Tuning a nanobody against a dinitrogenase cofactor biosynthesis protein

Our target is the dinitrogenase iron-molybdenum cofactor biosynthesis domain-containing protein: MRIAFASEDKMGLSGEVSAHFGRCPYYTFLEVEDGKVKKWEVLDNPYHGNHAPGKVPEFIHSCKADVIIAGGMGPRAIDFFDGFGIEAVTGAFGNIEDTLNAYLRGELRGAGGCHHDHPDSCGGH

Our starting binder is this nanobody, numbered sequentially along its chain: QLQLVESGGGLVQAGGSMRLSCAASRNIGSYVVGWHRQAPGKQRELVAKIYKEDTYYADSVKGRFTISRDNTKNTVYLQMNSLKVEDTAVYYCAAFDVSLGEQYWGQGTQVTVSS

Here is the predicted structure of the unmutated complex.
């Protein structure tokens, strides 16, 4: 399974999840097998700050991701990820490795949980 | 408004093969096209999808099913080989227009695999 994280930096597993799925500077891709990270890579966001709807979801799809995890994304972006067959996860914050483990334990699921915390965790205020 | 019509379903013995077709009312070469299935009492699941040169298969069908397209006929196919009883489901074609962000569904075709 290949998981993309909207990322604030290039630190990999030690990095921080970005609040914004599409305005983040980087994406961290984790290859997870049997609950373990087999490898990871970090790519620049080619659409940082200037893109049409659907461009980031198409980029994430081209990177072979099954899941995208971020602090927030709008309903339009969620529709595009669903159309590509990519699971969109919102409400994530903090360390990437901790967030991965929460996701794998089933504690962080789906875009439907966007409003569990204060609005600044969803990105679209 | 895009219309999708599935065909090719029916009854088949376990170990057999079947090809499903999804005919579109217009060109869908730039769409994400997928096959989903829903078995009785279960949630609908993505089985296979194709977008440009990229394909995806669920683990349960990998190596047995092949998705392909013929853009001259506006048609996407699902070749199903080595069929198992657990493949019994209604199979749906879905097409997602990436430029408009719109999803379209067919009405479904029944596939029944008997032992």
């Amino acid at each position: 399974m290949r998981i993309a994280f909207a990322s604030e930096d290039k630190m990999g597993l030690s990095g921080e999840v970005s609040a914004h799925f599409g305005r983040c500077p980087y994406y961290t891709f984790l290859e997870v097998e049997d609950g373990k990270v087999k490898k990871w890579e970090v790519l620049d966001n080619p659409y940082h700050g200037n893109h049409a709807p659907g461009k980031v979801p198409e980029f994430i799809h081209s990177c072979k991701a099954d899941v995208i995890i971020a602090g927030g994304m709008g309903p339009r972006a969620i529709d595009f990820f669903d159309g590509f067959g990519i699971e969109a996860v919102t409400g994530a914050f903090g360390n990437i490795e901790d967030t991965l483990n929460a996701y794998l334990r089933g504690e962080l699921r789906g875009a439907g949980g966007c409003h569990h915390d204060h609005p600044d965790s969803c990105g679209g205020h | 408004q895009l219309q999708l019509v599935e065909s090719g379903g029916g009854l088949v013995q376990a170990g057999g093969s079947m090809r499903l077709s999804c005919a579109a009312s217009r060109n869908i070469g730039s769409y994400v096209v997928g096959w989903h299935r829903q078995a009785p009492g279960k949630q609908r699941e993505l089985v296979a999808k194709i977008y440009k040169e990229d394909t995806y298969y669920a683990d349960s069908v990998k190596g047995r099913f092949t998705i392909s397209r013929d853009n001259t006929k506006n048609t996407v196919y699902l070749q199903m080989n080595s069929l198992k009883v657990e493949d019994t489901a209604v199979y749906y074609c879905a097409a997602f227009d990436v430029s408009l962000g719109e999803q379209y569904w067919g009405q479904g075709t029944q596939v029944t695999v008997s032992s």

Every structure and binding outcome here is a computed prediction, untested by experiment.

1. We begin with paired swaps in the binder's CDR2 loop, Tyr51Arg and Tyr56Phe. Tyr51 hydrogen-bonds to the target's Glu58 and rests against Glu58, His61 and Phe84, while Tyr56 grazes target Asp66. With these swaps, predicted binding weakens sharply. No reliable pose emerges. Losing the ring at 51 may be the cause, but we cannot separate the swaps. The starting design remains our parent sequence, the best so far, which changes only when a round improves on it.

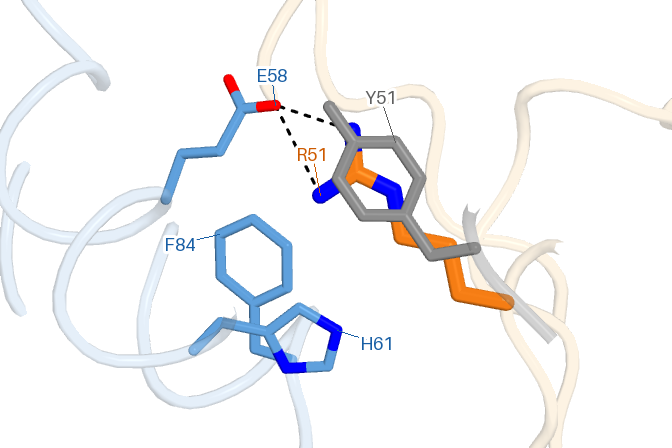
Tyr51Arg beside target Glu58, His61 and Phe84, with the old side chain gray, the new one orange and target residues blue. The close-ups each come from a single predicted structure, whose polar contacts are dashed; the text goes by what most predictions agree on, which may be fewer bonds.

2. Next is Leu100Asp in the binder's CDR3, where the leucine's backbone hydrogen-bonds to target Arg76. It would seem that this swap leaves predicted affinity lower. The binder can no longer be placed with confidence. Perhaps a negative charge is unwelcome against a stretch of target that also carries Asp79 and Asp82.

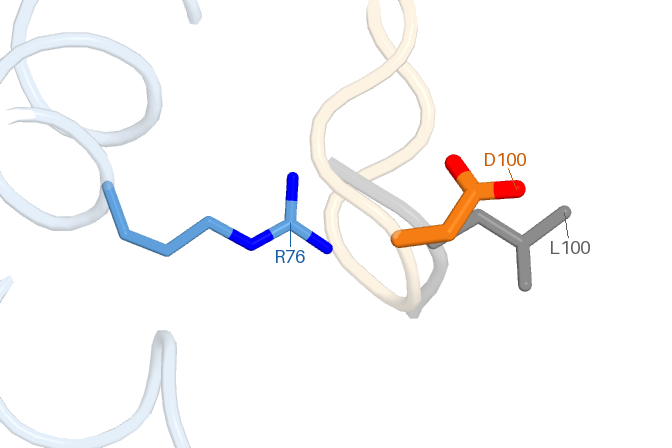
Leu100Asp, overlaid on the parent's pose, with target Arg76.

3. Now the same leucine, with its backbone bond to target Arg76, undergoes Leu100Ala. Adding this swap to the binder should make binding tighter, by prediction. The backbone bond survives, suggesting that leucine's large greasy side chain is dispensable, though the contacts don't explain the gain. Ala100 joins the parent sequence.

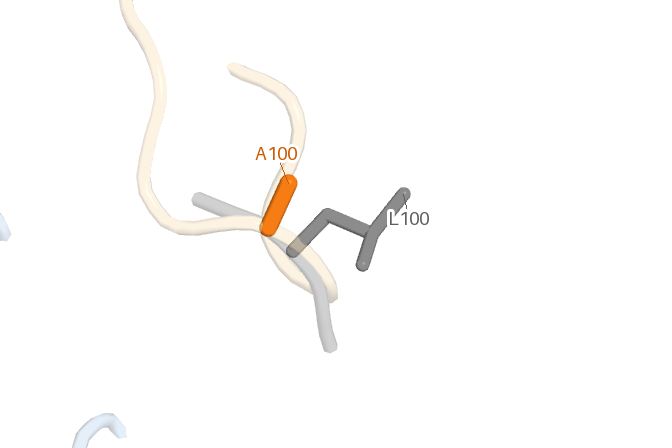
A close view of Leu100Ala.

4. This round combines Glu102Arg and Gln103Lys in CDR3. Glu102 has no lasting contact with the target, and Gln103 just brushes target Gly83. Computed affinity after these swaps stands above that of the parent sequence. Lys103 forms a salt bridge with target Asp82, while Arg102 finds no regular partner. The bridge plausibly helps, but so might the charge reversal at 102 near an acidic surface. We carry both forward.

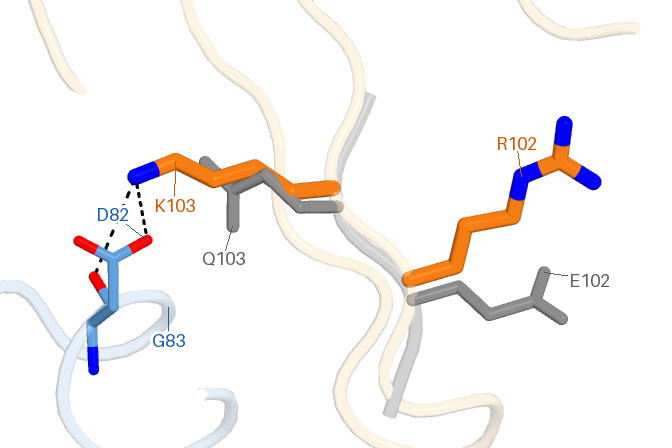
Gln103Lys and Glu102Arg with target Asp82 and Gly83.

5. We turn to Val32Thr in CDR1 and Phe96Trp in CDR3. Val32 lies against target Phe84, and Phe96 against target Phe80 and Gly83, all helical residues. With this pair, modelled binding weakens greatly, and the pose becomes uncertain. This nonpolar patch may reject threonine's hydroxyl, tryptophan's bulk, or both.

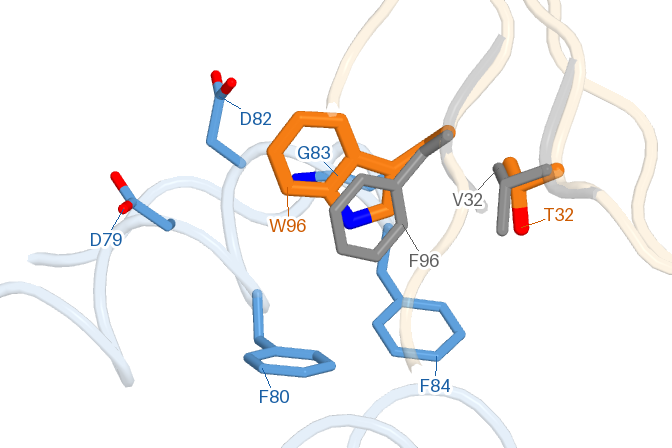
Phe96Trp and Val32Thr, overlaid on the parent's pose, with target Asp79, Phe80, Asp82, Gly83 and Phe84.

6. Gly29Ala adds a methyl group at a CDR1 position with no stable target contact. It would seem to leave predicted affinity about where it was. Alanine doesn't engage the target either, which probably explains the indifference. We keep glycine.

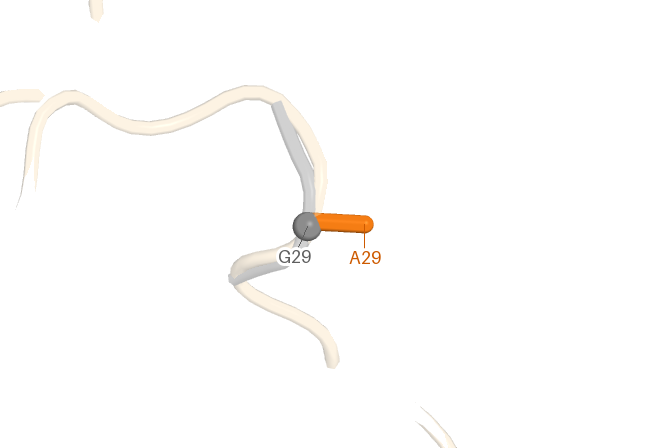
Gly29Ala, with the parent overlaid on the variant's pose.

7. Tyr31Phe removes the hydroxyl from another CDR1 residue lacking a consistent target partner. Adding it is expected to make binding hardly any different. Phenylalanine also lacks a partner, so the hydroxyl appears unimportant. Tyr31 stays.

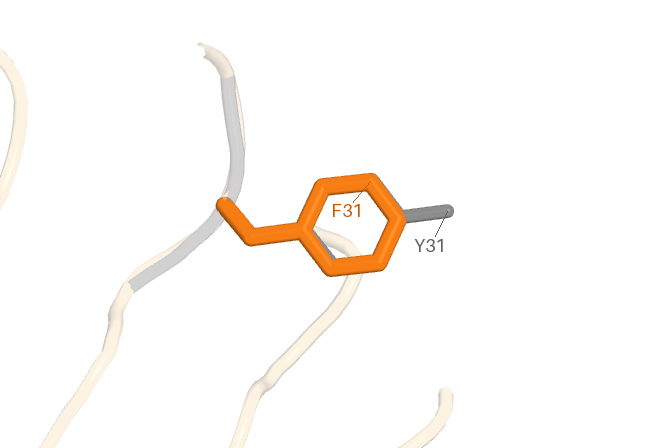
Tyr31Phe, with the parent overlaid on the variant's pose.

8. Tyr31Leu gives that same unengaged position a branched aliphatic side chain. Predicted affinity after this swap stands far below that of the parent sequence. Leucine makes no lasting target contact either, so the contacts offer no explanation. Since phenylalanine is tolerated, an aromatic ring may support the binder's own loop shape.

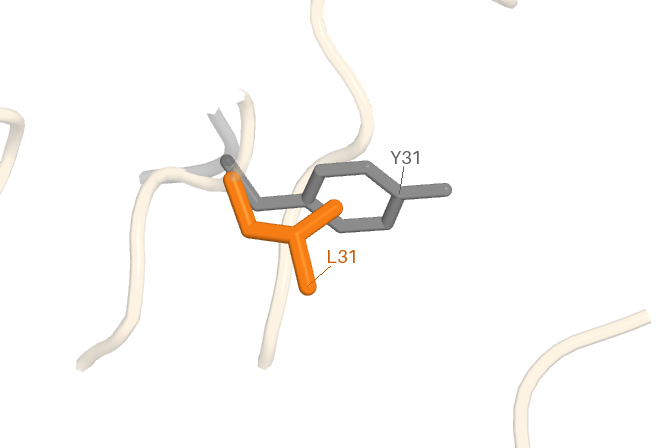
Tyr31Leu, with the parent overlaid on the variant's pose.

9. Here we pair Val32Trp with Tyr51Arg. Both original residues touch target Phe84, and Tyr51 also meets the target's His61 and hydrogen-bonds to its Glu58. With these swaps, computed binding weakens severely. There is no trustworthy pose to inspect. Arg51 also features in round 1, which makes it a suspect, but crowding by tryptophan could matter as much.

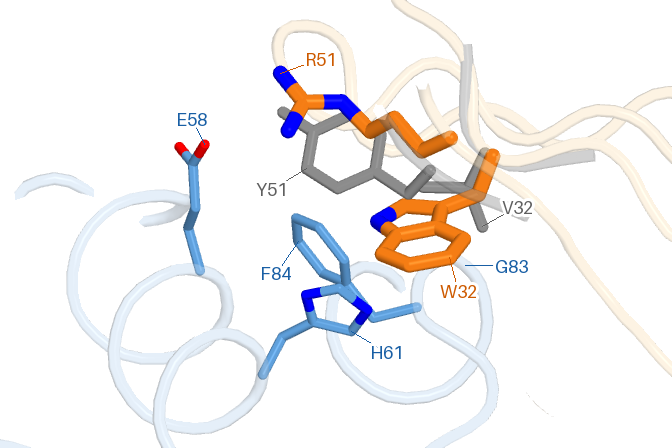
Val32Trp and Tyr51Arg, overlaid on the parent's pose, with target Glu58, His61, Gly83 and Phe84.

10. Back in CDR3, Ala100Arg replaces the alanine whose backbone bonds to target Arg76. It would seem that this leaves modelled affinity roughly unchanged. Arg100 only skims Arg76, without the hydrogen bond. So neither that bond nor small size seems essential, and the contrast with aspartate suggests that charge matters. We retain alanine.

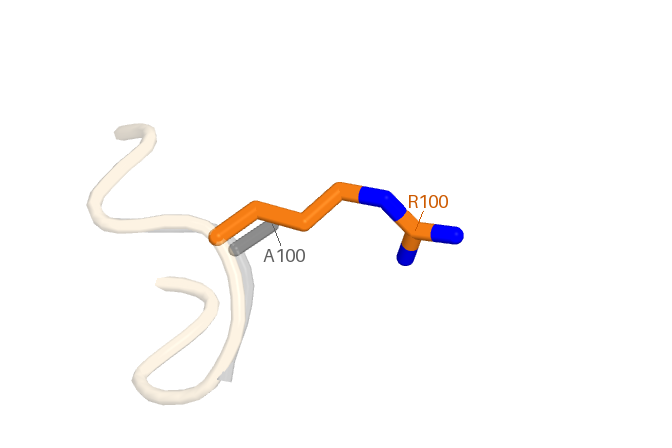
Ala100Arg, with the parent overlaid on the variant's pose.

11. Phe96Tyr puts a hydroxyl on the binder ring that leans on target Phe80 and Gly83. Adding it is predicted to make binding much weaker. No convincing pose results. This swap comes alone, so we know position 96 is sensitive in the model; perhaps the hydroxyl has neither room nor a partner.

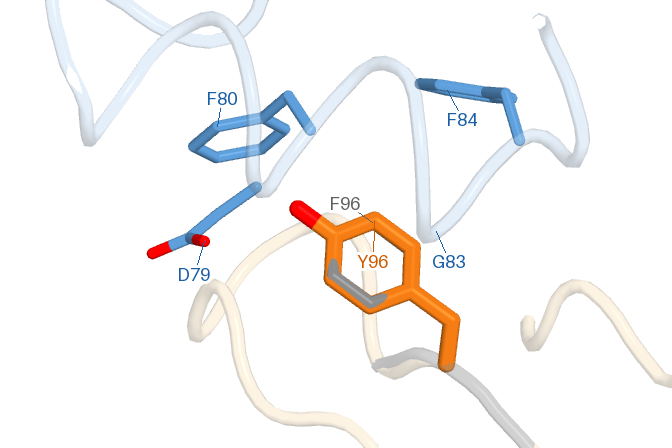
Phe96Tyr, overlaid on the parent's pose, with target Asp79, Phe80, Gly83 and Phe84.

12. Phe96His offers the same target residues, Phe80 and Gly83, a smaller, more polar ring. Expected affinity after this swap stands far beneath that of the parent sequence, and the binder's placement is again doubtful. Having no side chain, target Gly83 probably leaves a flat spot on the helix that suits a plain hydrophobic ring.

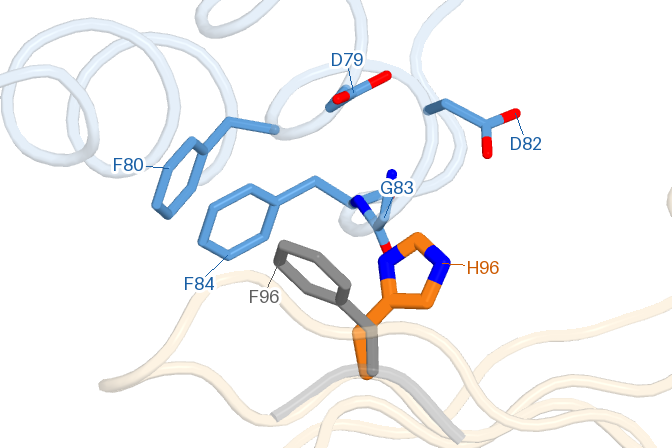
Phe96His, overlaid on the parent's pose, with target Asp79, Phe80, Asp82, Gly83 and Phe84.

13. Now take Lys52Leu with Phe96Leu. Lys52, in CDR2, forms a salt bridge with target Glu58, while Phe96 covers target Phe80 and Gly83. With both leucines, predicted binding falls steeply, leaving no dependable pose. Leucine supplies neither a charge nor a flat face, and either loss could be responsible.

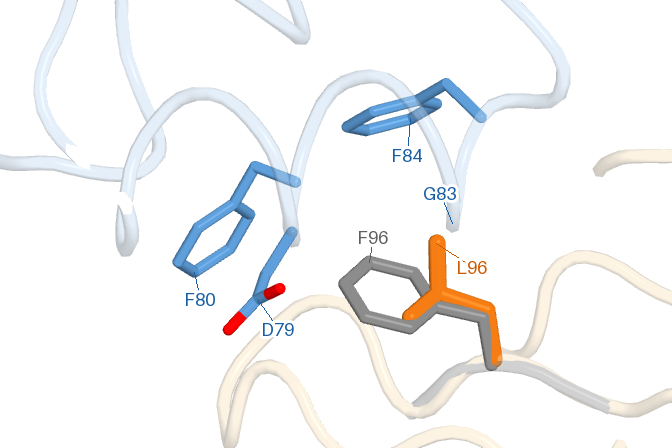
Phe96Leu, overlaid on the parent's pose, with target Asp79, Phe80, Gly83 and Phe84.

14. Val32Phe and Tyr51Phe change binder residues that sit against target Phe84, with Tyr51 also touching the target's His61 and bonding to its Glu58. It would seem that they leave computed affinity far lower. The pose is unresolved. Phe51 lacks the hydrogen-bonding hydroxyl and Phe32 may be too large, but we cannot apportion the effect.

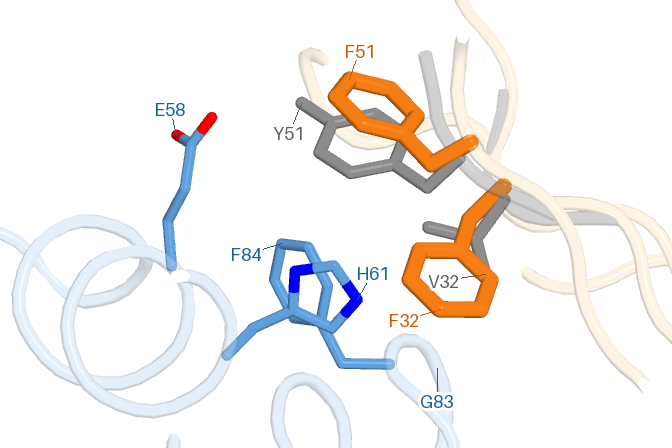
Tyr51Phe and Val32Phe, overlaid on the parent's pose, with target Glu58, His61, Gly83 and Phe84.

15. Tyr56Trp enlarges the CDR2 ring that grazes Asp66 in a target loop. Adding it should make modelled binding much tighter. Trp56 hydrogen-bonds to Asp66, presumably because its indole NH reaches the carboxylate better than tyrosine's hydroxyl does. Elsewhere, binder Phe96 gains packing against target Phe84 as binder Lys49 loses it, so a resettling of the interface may contribute. Trp56 enters the parent sequence.

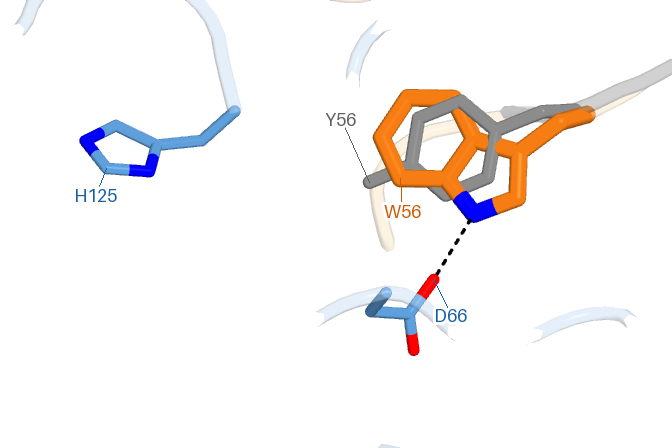
Tyr56Trp beside target Asp66 and His125, with the parent overlaid on the variant's pose.

16. Lys103Tyr replaces the CDR3 lysine that pairs with target Asp82. Predicted affinity after this swap stands far below that of the parent sequence, with no credible pose. Neutral tyrosine cannot form the salt bridge, which supports a role for that charge pair, although the ring's bulk could also hurt.

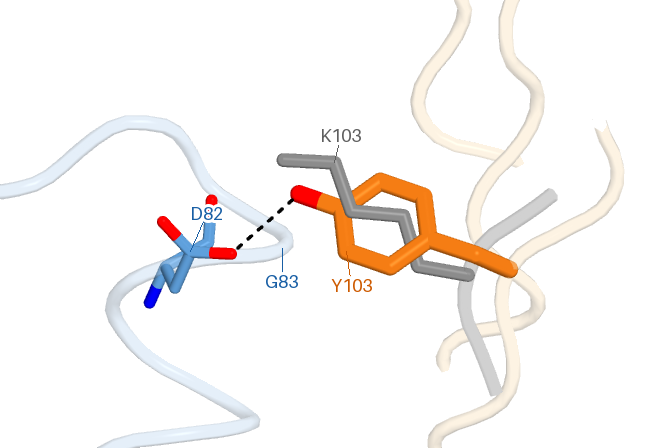
Lys103Tyr with target Asp82 and Gly83.

17. This round joins Trp56Tyr to Phe96Leu. Trp56 bonds to target Asp66, and Phe96 now contacts target Phe80, Gly83 and Phe84. With these swaps, expected binding weakens drastically, and no clear pose remains. Undoing round 15 probably costs something. Yet earlier parents hold a pose with Tyr56, so Leu96 likely contributes too.

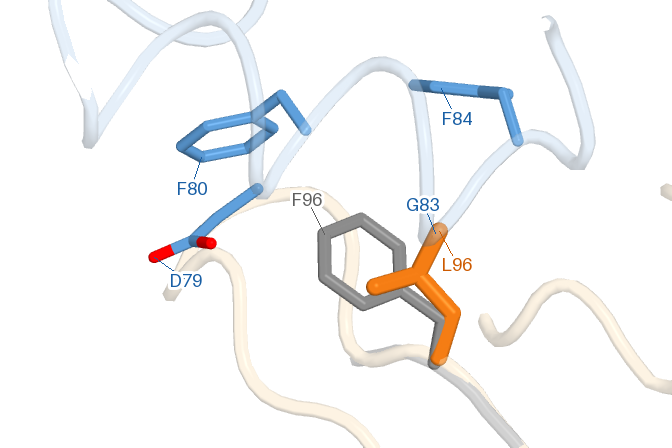
Phe96Leu, overlaid on the parent's pose, with target Asp79, Phe80, Gly83 and Phe84.

18. Gly101Lys places a long, charged side chain where CDR3 lightly touches target Phe80. It would seem to leave predicted affinity much lower. We get no reliable pose; lysine may lack room, or the loop may need backbone angles that glycine adopts most easily.

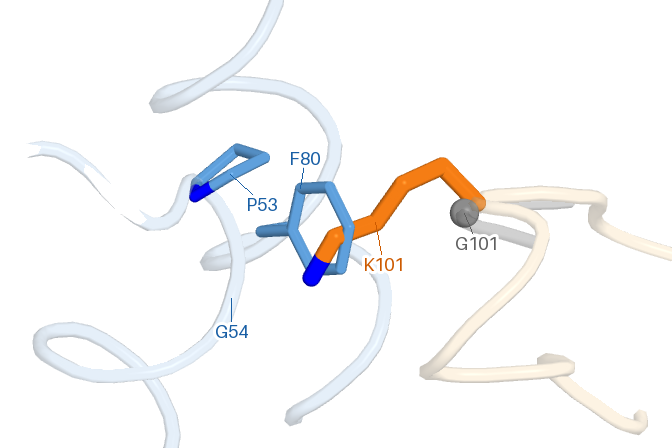
Gly101Lys, overlaid on the parent's pose, with target Pro53, Gly54 and Phe80.

Our best design comes from round 15 and carries Tyr56Trp, Leu100Ala, Glu102Arg and Gln103Lys. It has a confidently modelled interface and is predicted to bind far better than the start. Here is its sequence: QLQLVESGGGLVQAGGSMRLSCAASRNIGSYVVGWHRQAPGKQRELVAKIYKEDTWYADSVKGRFTISRDNTKNTVYLQMNSLKVEDTAVYYCAAFDVSAGRKYWGQGTQVTVSS

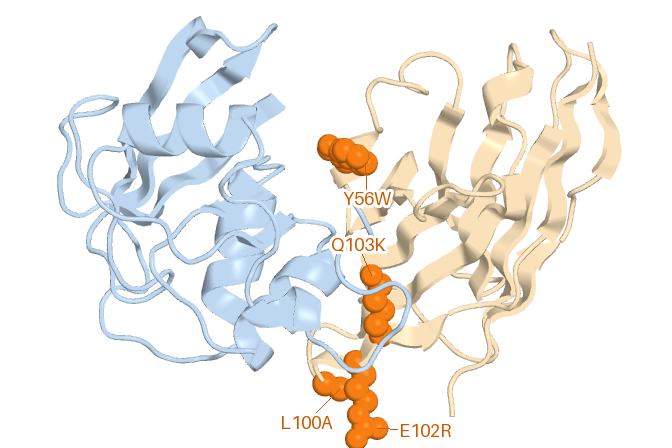
The whole final complex, with the target pale blue, the binder pale orange and side chains that differ from the start as orange spheres.

So what does this target want? The predictions favor hydrophobic cover for its helical Phe80, Gly83 and Phe84. Binder Phe96 spans that patch, Val32, Tyr51 and Val98 close around target Phe84, and framework Leu46 rests on target Gly85.

Around this core, they favor matched polar partners. Binder Tyr51 and Lys52 offer a hydroxyl and a positive charge to target Glu58, binder Asp54 pairs with target Lys64, and binder Lys49 bonds to the backbone of target Phe84. Tryptophan at binder position 56 suits target Asp66, and lysine at 103 suits target Asp82. Alanine and arginine serve about equally at 100.

In the binder, the predictions argue against polar rings at 96, aspartate at 100, lysine at 101, tyrosine at 103 and losing the aromatic ring at 31. Changes at 32, 51 and 52, like tryptophan or leucine at 96, also fare badly, but they are tried only in pairs, so their individual costs remain uncertain.